The target is a DUF4224 domain-containing protein from Entomomonas.

Target sequence: MSEVLDEDDVFRLTRRKHTKPQREVLDAMGIRYFVHPVDNVIIIPKSSIQIEDKTKVKRQPKWNDNG

Starting antibody Fv (heavy chain H:, light chain L:, each numbered sequentially): VH: QVQLVQSGAEVKKPGSSVKVSCKASGGPISKLMIGWVRQAPGQGLEWVGSVISSVDLINYARKFQGRVTITADKSSNIAYMELTSLRFEDTAVYYCARLHKFRGGGSGSNAYWTMDVWGQGTTVTVSS VL: QSALTQPPSASGSPGQSVTISCTGTYNDIGNYNNISWYQQHAGKVPKLMIFEASRRPSGVPDRFSGSKSGNTASLTVSGLQAEDEADYYCSSFVVFDLYTVFGGGTKLTVL

Backbone model:
Amino acid sequence: MSEVLDEDDVFRLTRRKHTKPQREVLDAMGIRYFVHPVDNVIIIPKSSIQIEDKTKVKRQPKWNDNG
Amino acid sequence: QVQLVQSGAEVKKPGSSVKVSCKASGGPISKLMIGWVRQAPGQGLEWVGSVISSVDLINYARKFQGRVTITADKSSNIAYMELTSLRFEDTAVYYCARLHKFRGGGSGSNAYWTMDVWGQGTTVTVSS
Amino acid sequence: QSALTQPPSASGSPGQSVTISCTGTYNDIGNYNNISWYQQHAGKVPKLMIFEASRRPSGVPDRFSGSKSGNTASLTVSGLQAEDEADYYCSSFVVFDLYTVFGGGTKLTVL
């Protein structure tokens, strides 16, 4: 089970082939990502674009936080 | 504070094109995601496509692929939607809307997008 | 493409509650929480009433509430007032594809 987007999904999401343009799109969309320190690959957790499964995971206390 | 003002009503013949404008005020269009939604008479809301002008990222609904062009001009602060090869069924009110980006709760939060500011709509009538 | 499924109409008397359903699939409702509800009075532009399935924008009365269970989102309007008579649309924004899917709309009548 993969917890991160694969390369095809990153292209599908950003419509970009190279890391710097991909980061620019992700930043503009507000999508959380990491850059792998060894190979500079962008790592996008699936939780960055899907809901967390709130029915399966005990949550930390969440105060009245509205955006 | 952001407001969207659209161009006026258009009457077009089948086979022609229409270009609807959407001028943003209260903020630069380069910081917005603009979506386009249409509504035929007596019908529901239908997605046309969107643009994030800061990174030139554009989406078109499959139904309109090949006939629609969505652009944004950062210098004039205007987004455009052009629909070509018009048909009678393209008669509708066309809306632009800002998709507002906000955070969900929690530490690894997703970006969530919703249409919180709408233009007044542009009626396009396709008639012979 | 295919819309989310809403009942075409709903009704209630002043002071009562009405719940409007919005059913989709795992890929448009079940897996996402970017669900919105819009109110549209005749001849007017749509107005955002609910976002993130259950949150209200500033200025929307708390008698409007939203929820989601599985592939179904729900809008509940309590304490019905005459001005609530309008069309109501659900939507889901699928961020992966930068794409919004709408429900077909529900005409709410206040009796």

Every structure and binding outcome here is a prediction from a model, not a measurement.

Q: What does H:Leu57Ile, in CDR-H2, do?

A: It is predicted to be neutral and is not kept. Isoleucine retains leucine's contact with target Arg15 and adds Val25, but the pose shifts and H:Arg103 loses its hydrogen bond to the target's Gly30 backbone.

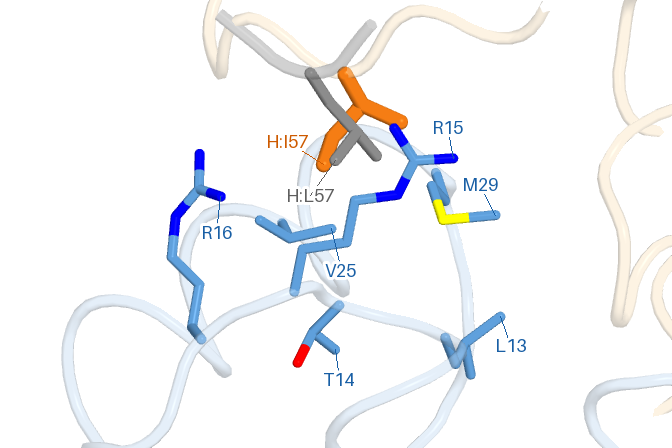
H:Leu57Ile is shown with the old side chain gray, the new one orange, and target residues including Arg15 and Val25 blue. Each close-up shows one of several predicted models, with close polar atoms joined by dashes; the text goes by what most predictions agree on, which may be fewer bonds.

Q: How does H:Val55Leu/H:Leu57His/L:Phe51Leu/L:Arg55His fare?

A: It scores below the running best and is dropped. In CDR-H2, H:Leu55 still meets target Glu24 and Val25 but loses Ala28 and the backbone hydrogen bond to Arg16, while H:His57 adds Thr14 alongside Arg15. The light-chain positions, in the framework and CDR-L2, make no stable contact before or after. The longer leucine may force the accompanying shift in pose, but its effect is not isolated.

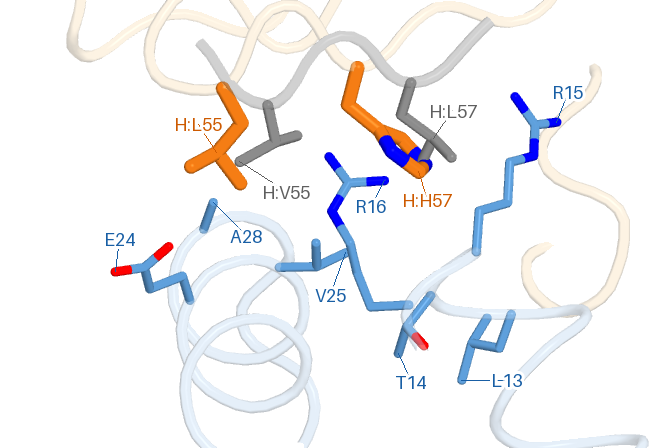
H:Val55Leu/H:Leu57His appears with target Thr14, Arg15, Arg16, Glu24, Val25 and Ala28.

Q: What about H:Asp56Gly/H:Arg103Tyr/H:Trp113Ile/L:Val95Ile?

A: This is a poorer predicted binder and is set aside. The pose moves, and CDR-H3 loses both the H:Arg103 hydrogen bond to target Gly30 and the close fit of H:Trp113 against Met29. H:Gly56, like the aspartate, only grazes Arg16. In CDR-L3, L:Ile95 adds target Met29 and Ile31, apparently too little to compensate.

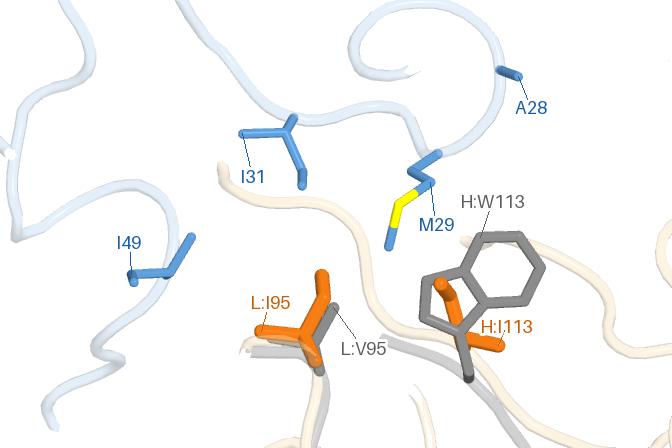
H:Trp113Ile/L:Val95Ile is drawn with target Ala28, Met29, Ile31 and Ile49.

Q: How does H:Arg103Ala/H:Gly105Pro/L:Arg55His/L:Val95Asp compare?

A: It is less likely to bind, by the model, and is discarded. The pose shifts, H:Ala103 loses arginine's bond to target Gly30, and neither H:Pro105 nor L:His55 gains a lasting contact. Where L:Val95 rested against target Ile49, aspartate only skims it and its neighbors. A charge probably suits this hydrophobic patch poorly, though the trial does not test that alone.

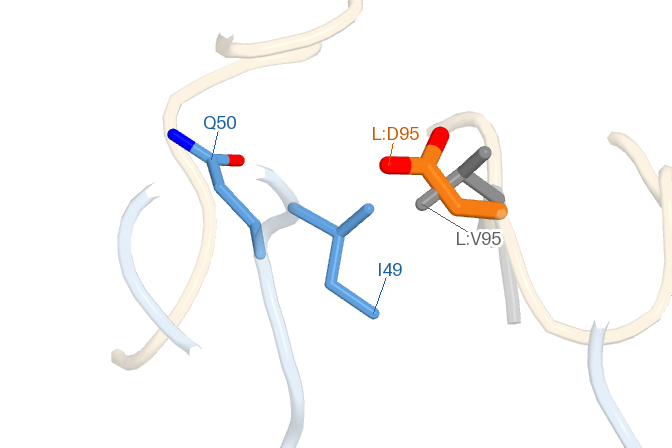
L:Val95Asp is shown near target Ile49 and Gln50, with the old binder overlaid on the new pose.

Q: What happens with L:Val95Tyr alone?

A: It scores level with the running best, so valine stays. The ring keeps target Ile49 and reaches Ile31, suggesting that there is room for bulk but little reward for it.

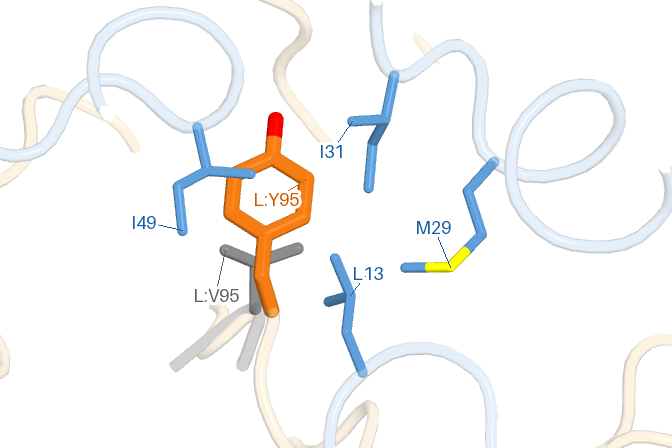
L:Val95Tyr appears among target Leu13, Met29, Ile31 and Ile49.

Q: And L:Val95Phe, the same ring without the hydroxyl?

A: This is also predicted to be neutral and is not adopted. Phenylalanine contacts target Met29, Ile31 and Ile49, and in the shifted pose H:Asn110 hydrogen-bonds to the Ser48 backbone. More contacts need not mean better predicted binding.

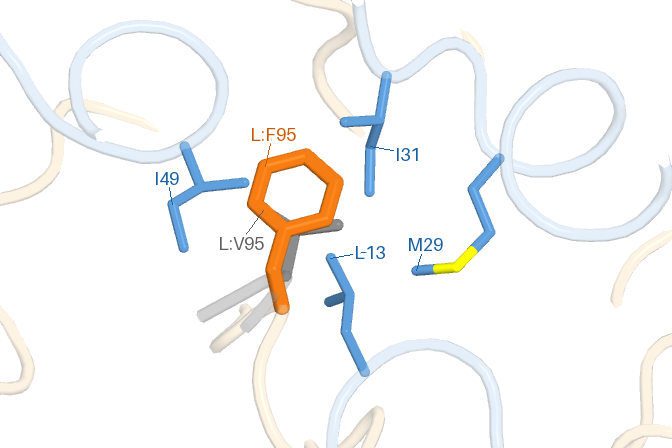
L:Val95Phe is drawn with target Leu13, Met29, Ile31 and Ile49.

Q: What follows from L:Asn31Gly, in CDR-L1?

A: Predicted binding is about the same, and asparagine stays. Contact with target Gln50 disappears, but the hydrogen bond to Ile51 survives. It joins backbone to backbone, which may explain why the side chain is dispensable.

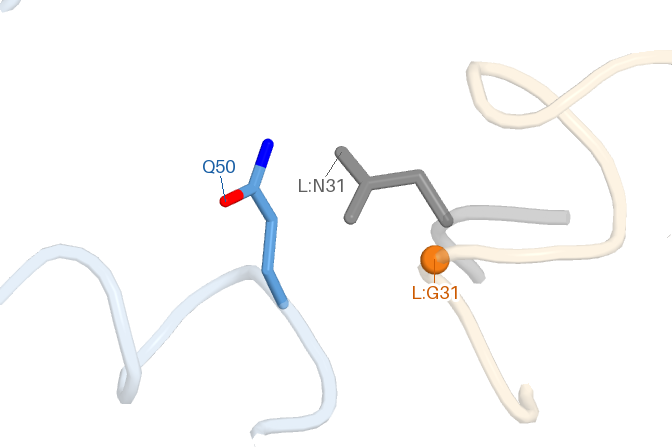
L:Asn31Gly is shown beside target Gln50.

Q: How does the neighboring substitution L:Tyr32Lys do?

A: It scores about even and is not carried forward. Lysine lies against target Gln50 as tyrosine did, so a ring seems unnecessary here. H:Asn110 gains a hydrogen bond to the target's Ser48 backbone without evident benefit.

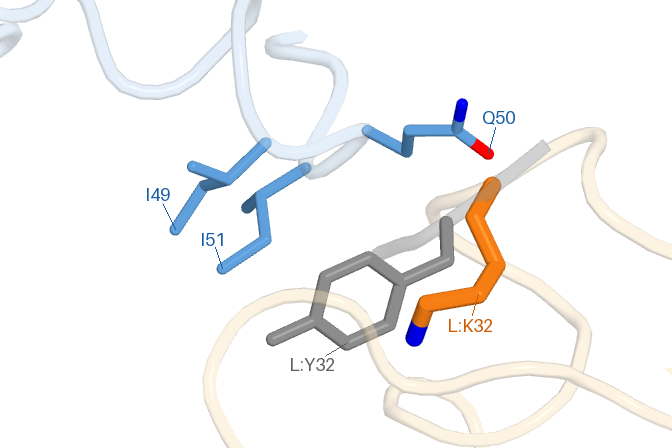
L:Tyr32Lys appears with target Ile49, Gln50 and Ile51.

Q: What comes of H:Leu57Tyr/H:Ser109Arg/H:Asn110Ser/L:Val95Ile?

A: It scores above the starting design and becomes the running best. Where leucine met only target Arg15, H:Tyr57 spreads across Thr14, Arg15, Val25 and Met29, hydrogen-bonding to Arg15 and the Leu13 backbone. A ring with a polar tip plausibly suits this mixed surface.

In CDR-H3, H:Arg109 gains contact with target Arg32, while H:Ser110 keeps the Gln50 backbone bond and trades Ser48 contact for a bond to the Ser47 backbone. L:Ile95 adds target Ile31 to Ile49. The credit belongs to the set, since no member is tested alone.

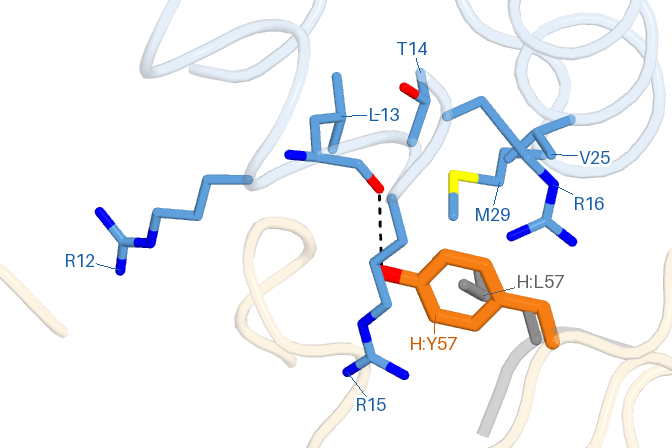
H:Leu57Tyr is drawn with target residues including Leu13, Thr14, Arg15, Val25 and Met29.

Q: What is the effect of H:Val55Thr?

A: It is predicted to be deleterious, so valine remains. Threonine preserves the backbone bond to target Arg16 and contact with Glu24 and Val25, but loses Ala28. Elsewhere, H:Tyr57 leaves target Met29 and H:Ala111 meets Ile31. Because threonine essentially swaps a methyl for a hydroxyl, the site appears to prefer a nonpolar group.

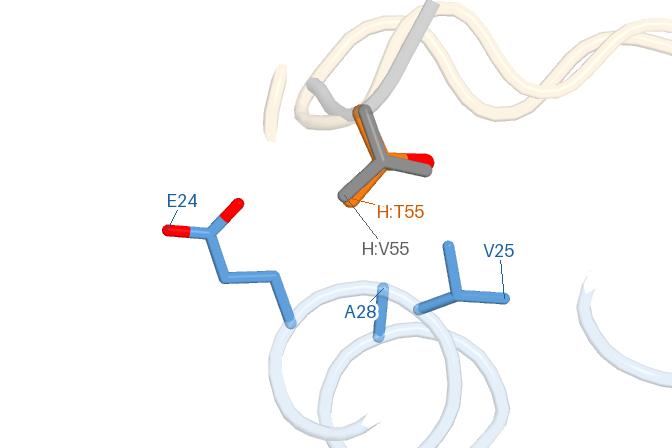
H:Val55Thr is shown against target Glu24, Val25 and Ala28.

Q: How does L:Leu98Trp, in CDR-L3, fare?

A: It gives a better predicted binder and is kept. Both side chains rest on target Met29, but the broad indole may cover the methionine more fully. That is tentative, as the other changes are mixed: H:Ala111 gains target Gly30, H:Tyr57 loses its hydrogen bond to Arg15, and L:Phe96 loses contact with Leu13.

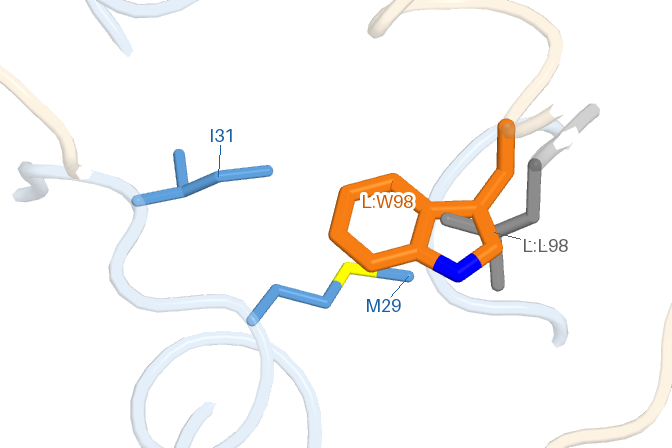
L:Leu98Trp appears beside target Met29 and Ile31.

Q: What does H:Lys101Asn, in CDR-H3, change?

A: It is predicted to be neutral, and lysine stays. Lysine only brushes target Asp27 through Gly30, and asparagine brushes Met29 and Gly30, so little seems at stake in this design. The pose shifts, bringing H:Ser110 against target Ile49.

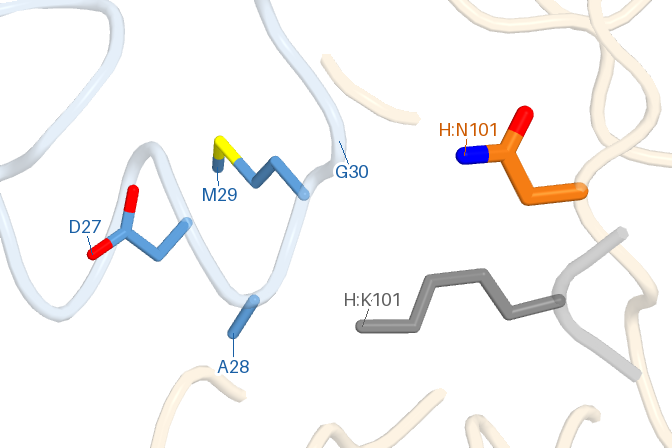
H:Lys101Asn is drawn with target Asp27, Ala28, Met29 and Gly30.

Q: Where does H:Tyr57Val/H:Lys101Ile/H:Gly108Leu/L:Tyr26Ser land?

A: It scores far below the running best and is rejected. H:Val57 keeps only target Val25, giving up Thr14, Arg15, Met29 and the Leu13 bond. H:Ile101 settles against Met29 and Gly30, H:Leu108 exchanges a backbone bond to Arg32 for contact with Phe34 and Pro45, and L:Ser26 in CDR-L1 loses a faint contact with Asp53.

The shifted pose gains some hydrogen bonds and breaks others, including that from the H:Ile58 backbone to target Arg15. A disrupted CDR-H2 is a plausible cause, but any of the substitutions could contribute.

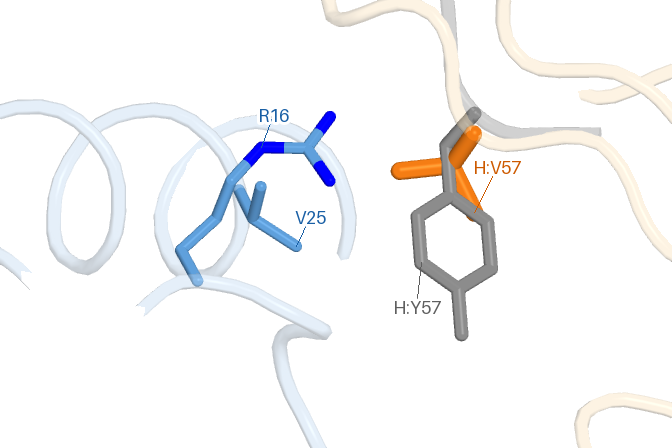
H:Tyr57Val is shown near target Arg16 and Val25, with the old binder overlaid on the new pose.

Q: What about L:Phe96Leu, in CDR-L3?

A: It is predicted to be beneficial and joins the running best. Leucine meets the same target residues as phenylalanine: Leu5, Asp9, Arg12 and Ile49. The pose adjusts, so that H:Ile52 reaches target Met29, H:Asn59 lies against Arg15, and H:Lys101 hydrogen-bonds to the Gly30 backbone, while H:Ala111 leaves Gly30 and L:Asn31 releases Gln50. The smaller side chain may let the antibody seat better overall.

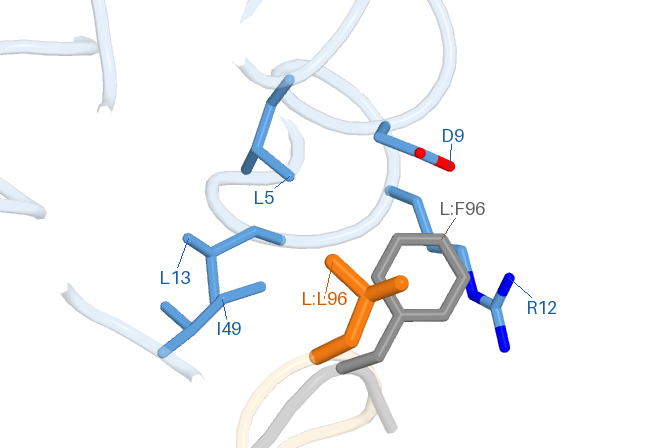
L:Phe96Leu appears with target Leu5, Asp9, Arg12 and Ile49, with the old binder superimposed on the new pose.

Q: How does L:Tyr32His compare?

A: It scores about the same, so tyrosine stays. Either ring makes only glancing contact with target Ile49, Gln50 and Ile51, consistent with a tolerant position at the rim.

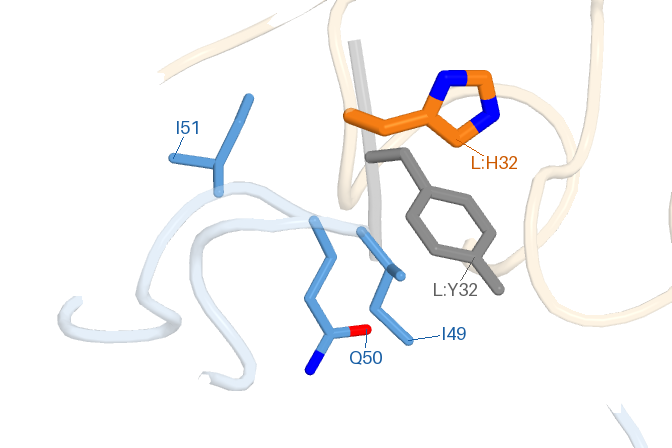
L:Tyr32His is drawn beside target Ile49, Gln50 and Ile51.

Q: What does H:Met33Tyr, in CDR-H1, do?

A: The model makes it less likely to bind, and methionine is retained. Methionine lightly contacts target Ala28 and Met29, whereas tyrosine finds no stable partner. H:Ile52 loses target Met29 and H:Lys101 loses Gly30, although H:Ser110 and L:Asn31 gain hydrogen bonds to Ser48 and Gln50, respectively. The rigid ring may disturb the neighboring loops.

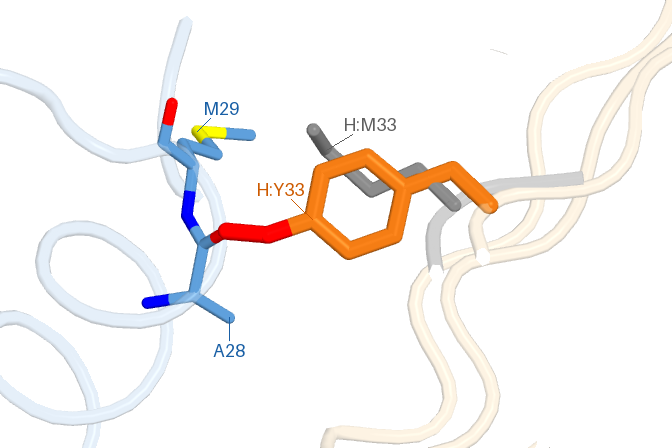
H:Met33Tyr is shown near target Ala28 and Met29.

The best design overall carries H:Leu57Tyr/H:Ser109Arg/H:Asn110Ser/L:Val95Ile/L:Phe96Leu/L:Leu98Trp. It is a far better predicted binder than the start, and its interface is modeled with confidence.

Its sequence is: VH: QVQLVQSGAEVKKPGSSVKVSCKASGGPISKLMIGWVRQAPGQGLEWVGSVISSVDYINYARKFQGRVTITADKSSNIAYMELTSLRFEDTAVYYCARLHKFRGGGSGRSAYWTMDVWGQGTTVTVSS VL: QSALTQPPSASGSPGQSVTISCTGTYNDIGNYNNISWYQQHAGKVPKLMIFEASRRPSGVPDRFSGSKSGNTASLTVSGLQAEDEADYYCSSFVILDWYTVFGGGTKLTVL

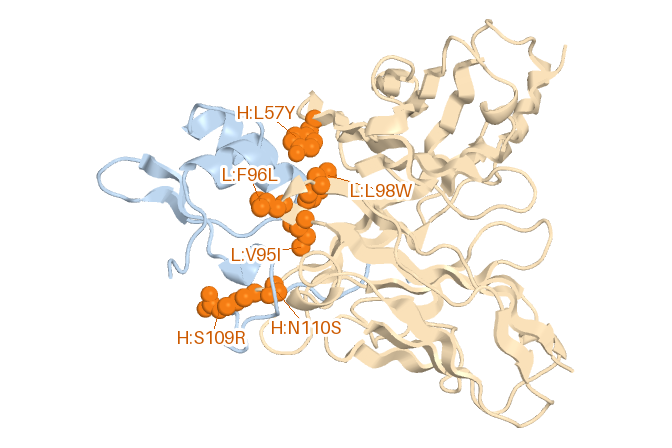
The whole complex is shown with the target pale blue, the binder pale orange, and side chains that differ from the start as orange spheres.

Against this target, the predictions favor an interface carried by CDR-H2, CDR-H3 and CDR-L3. In CDR-H2, they favor small, nonpolar H:Val55 against target Glu24, Val25 and Ala28, with backbone bonds from H:Val55 to Arg16 and from H:Ile58 to Arg15. Between them, H:Tyr57 offers a broad ring and a hydrogen bond to target Leu13, though its support comes only from combined substitutions.

In CDR-H3, the favored design has H:Lys101, H:Ser110 and H:Trp113 hydrogen-bonding to the target backbone at Gly30, Ser47 and Met29, respectively. H:Arg109 bonds to target Arg32 through its own backbone but brings like charges together, so arginine itself may not be needed. In CDR-L3, the predictions favor a hydrophobic residue such as L:Ile95 on target Ile49, leucine over phenylalanine at L:96, acidic L:Asp97 in a salt bridge with Arg12, and large, aromatic L:Trp98 on Met29.

They argue against threonine at H:55 and tyrosine at H:33 and, less certainly, against leucine at H:55, aspartate at L:95, or shrinking H:Tyr57 or H:Trp113.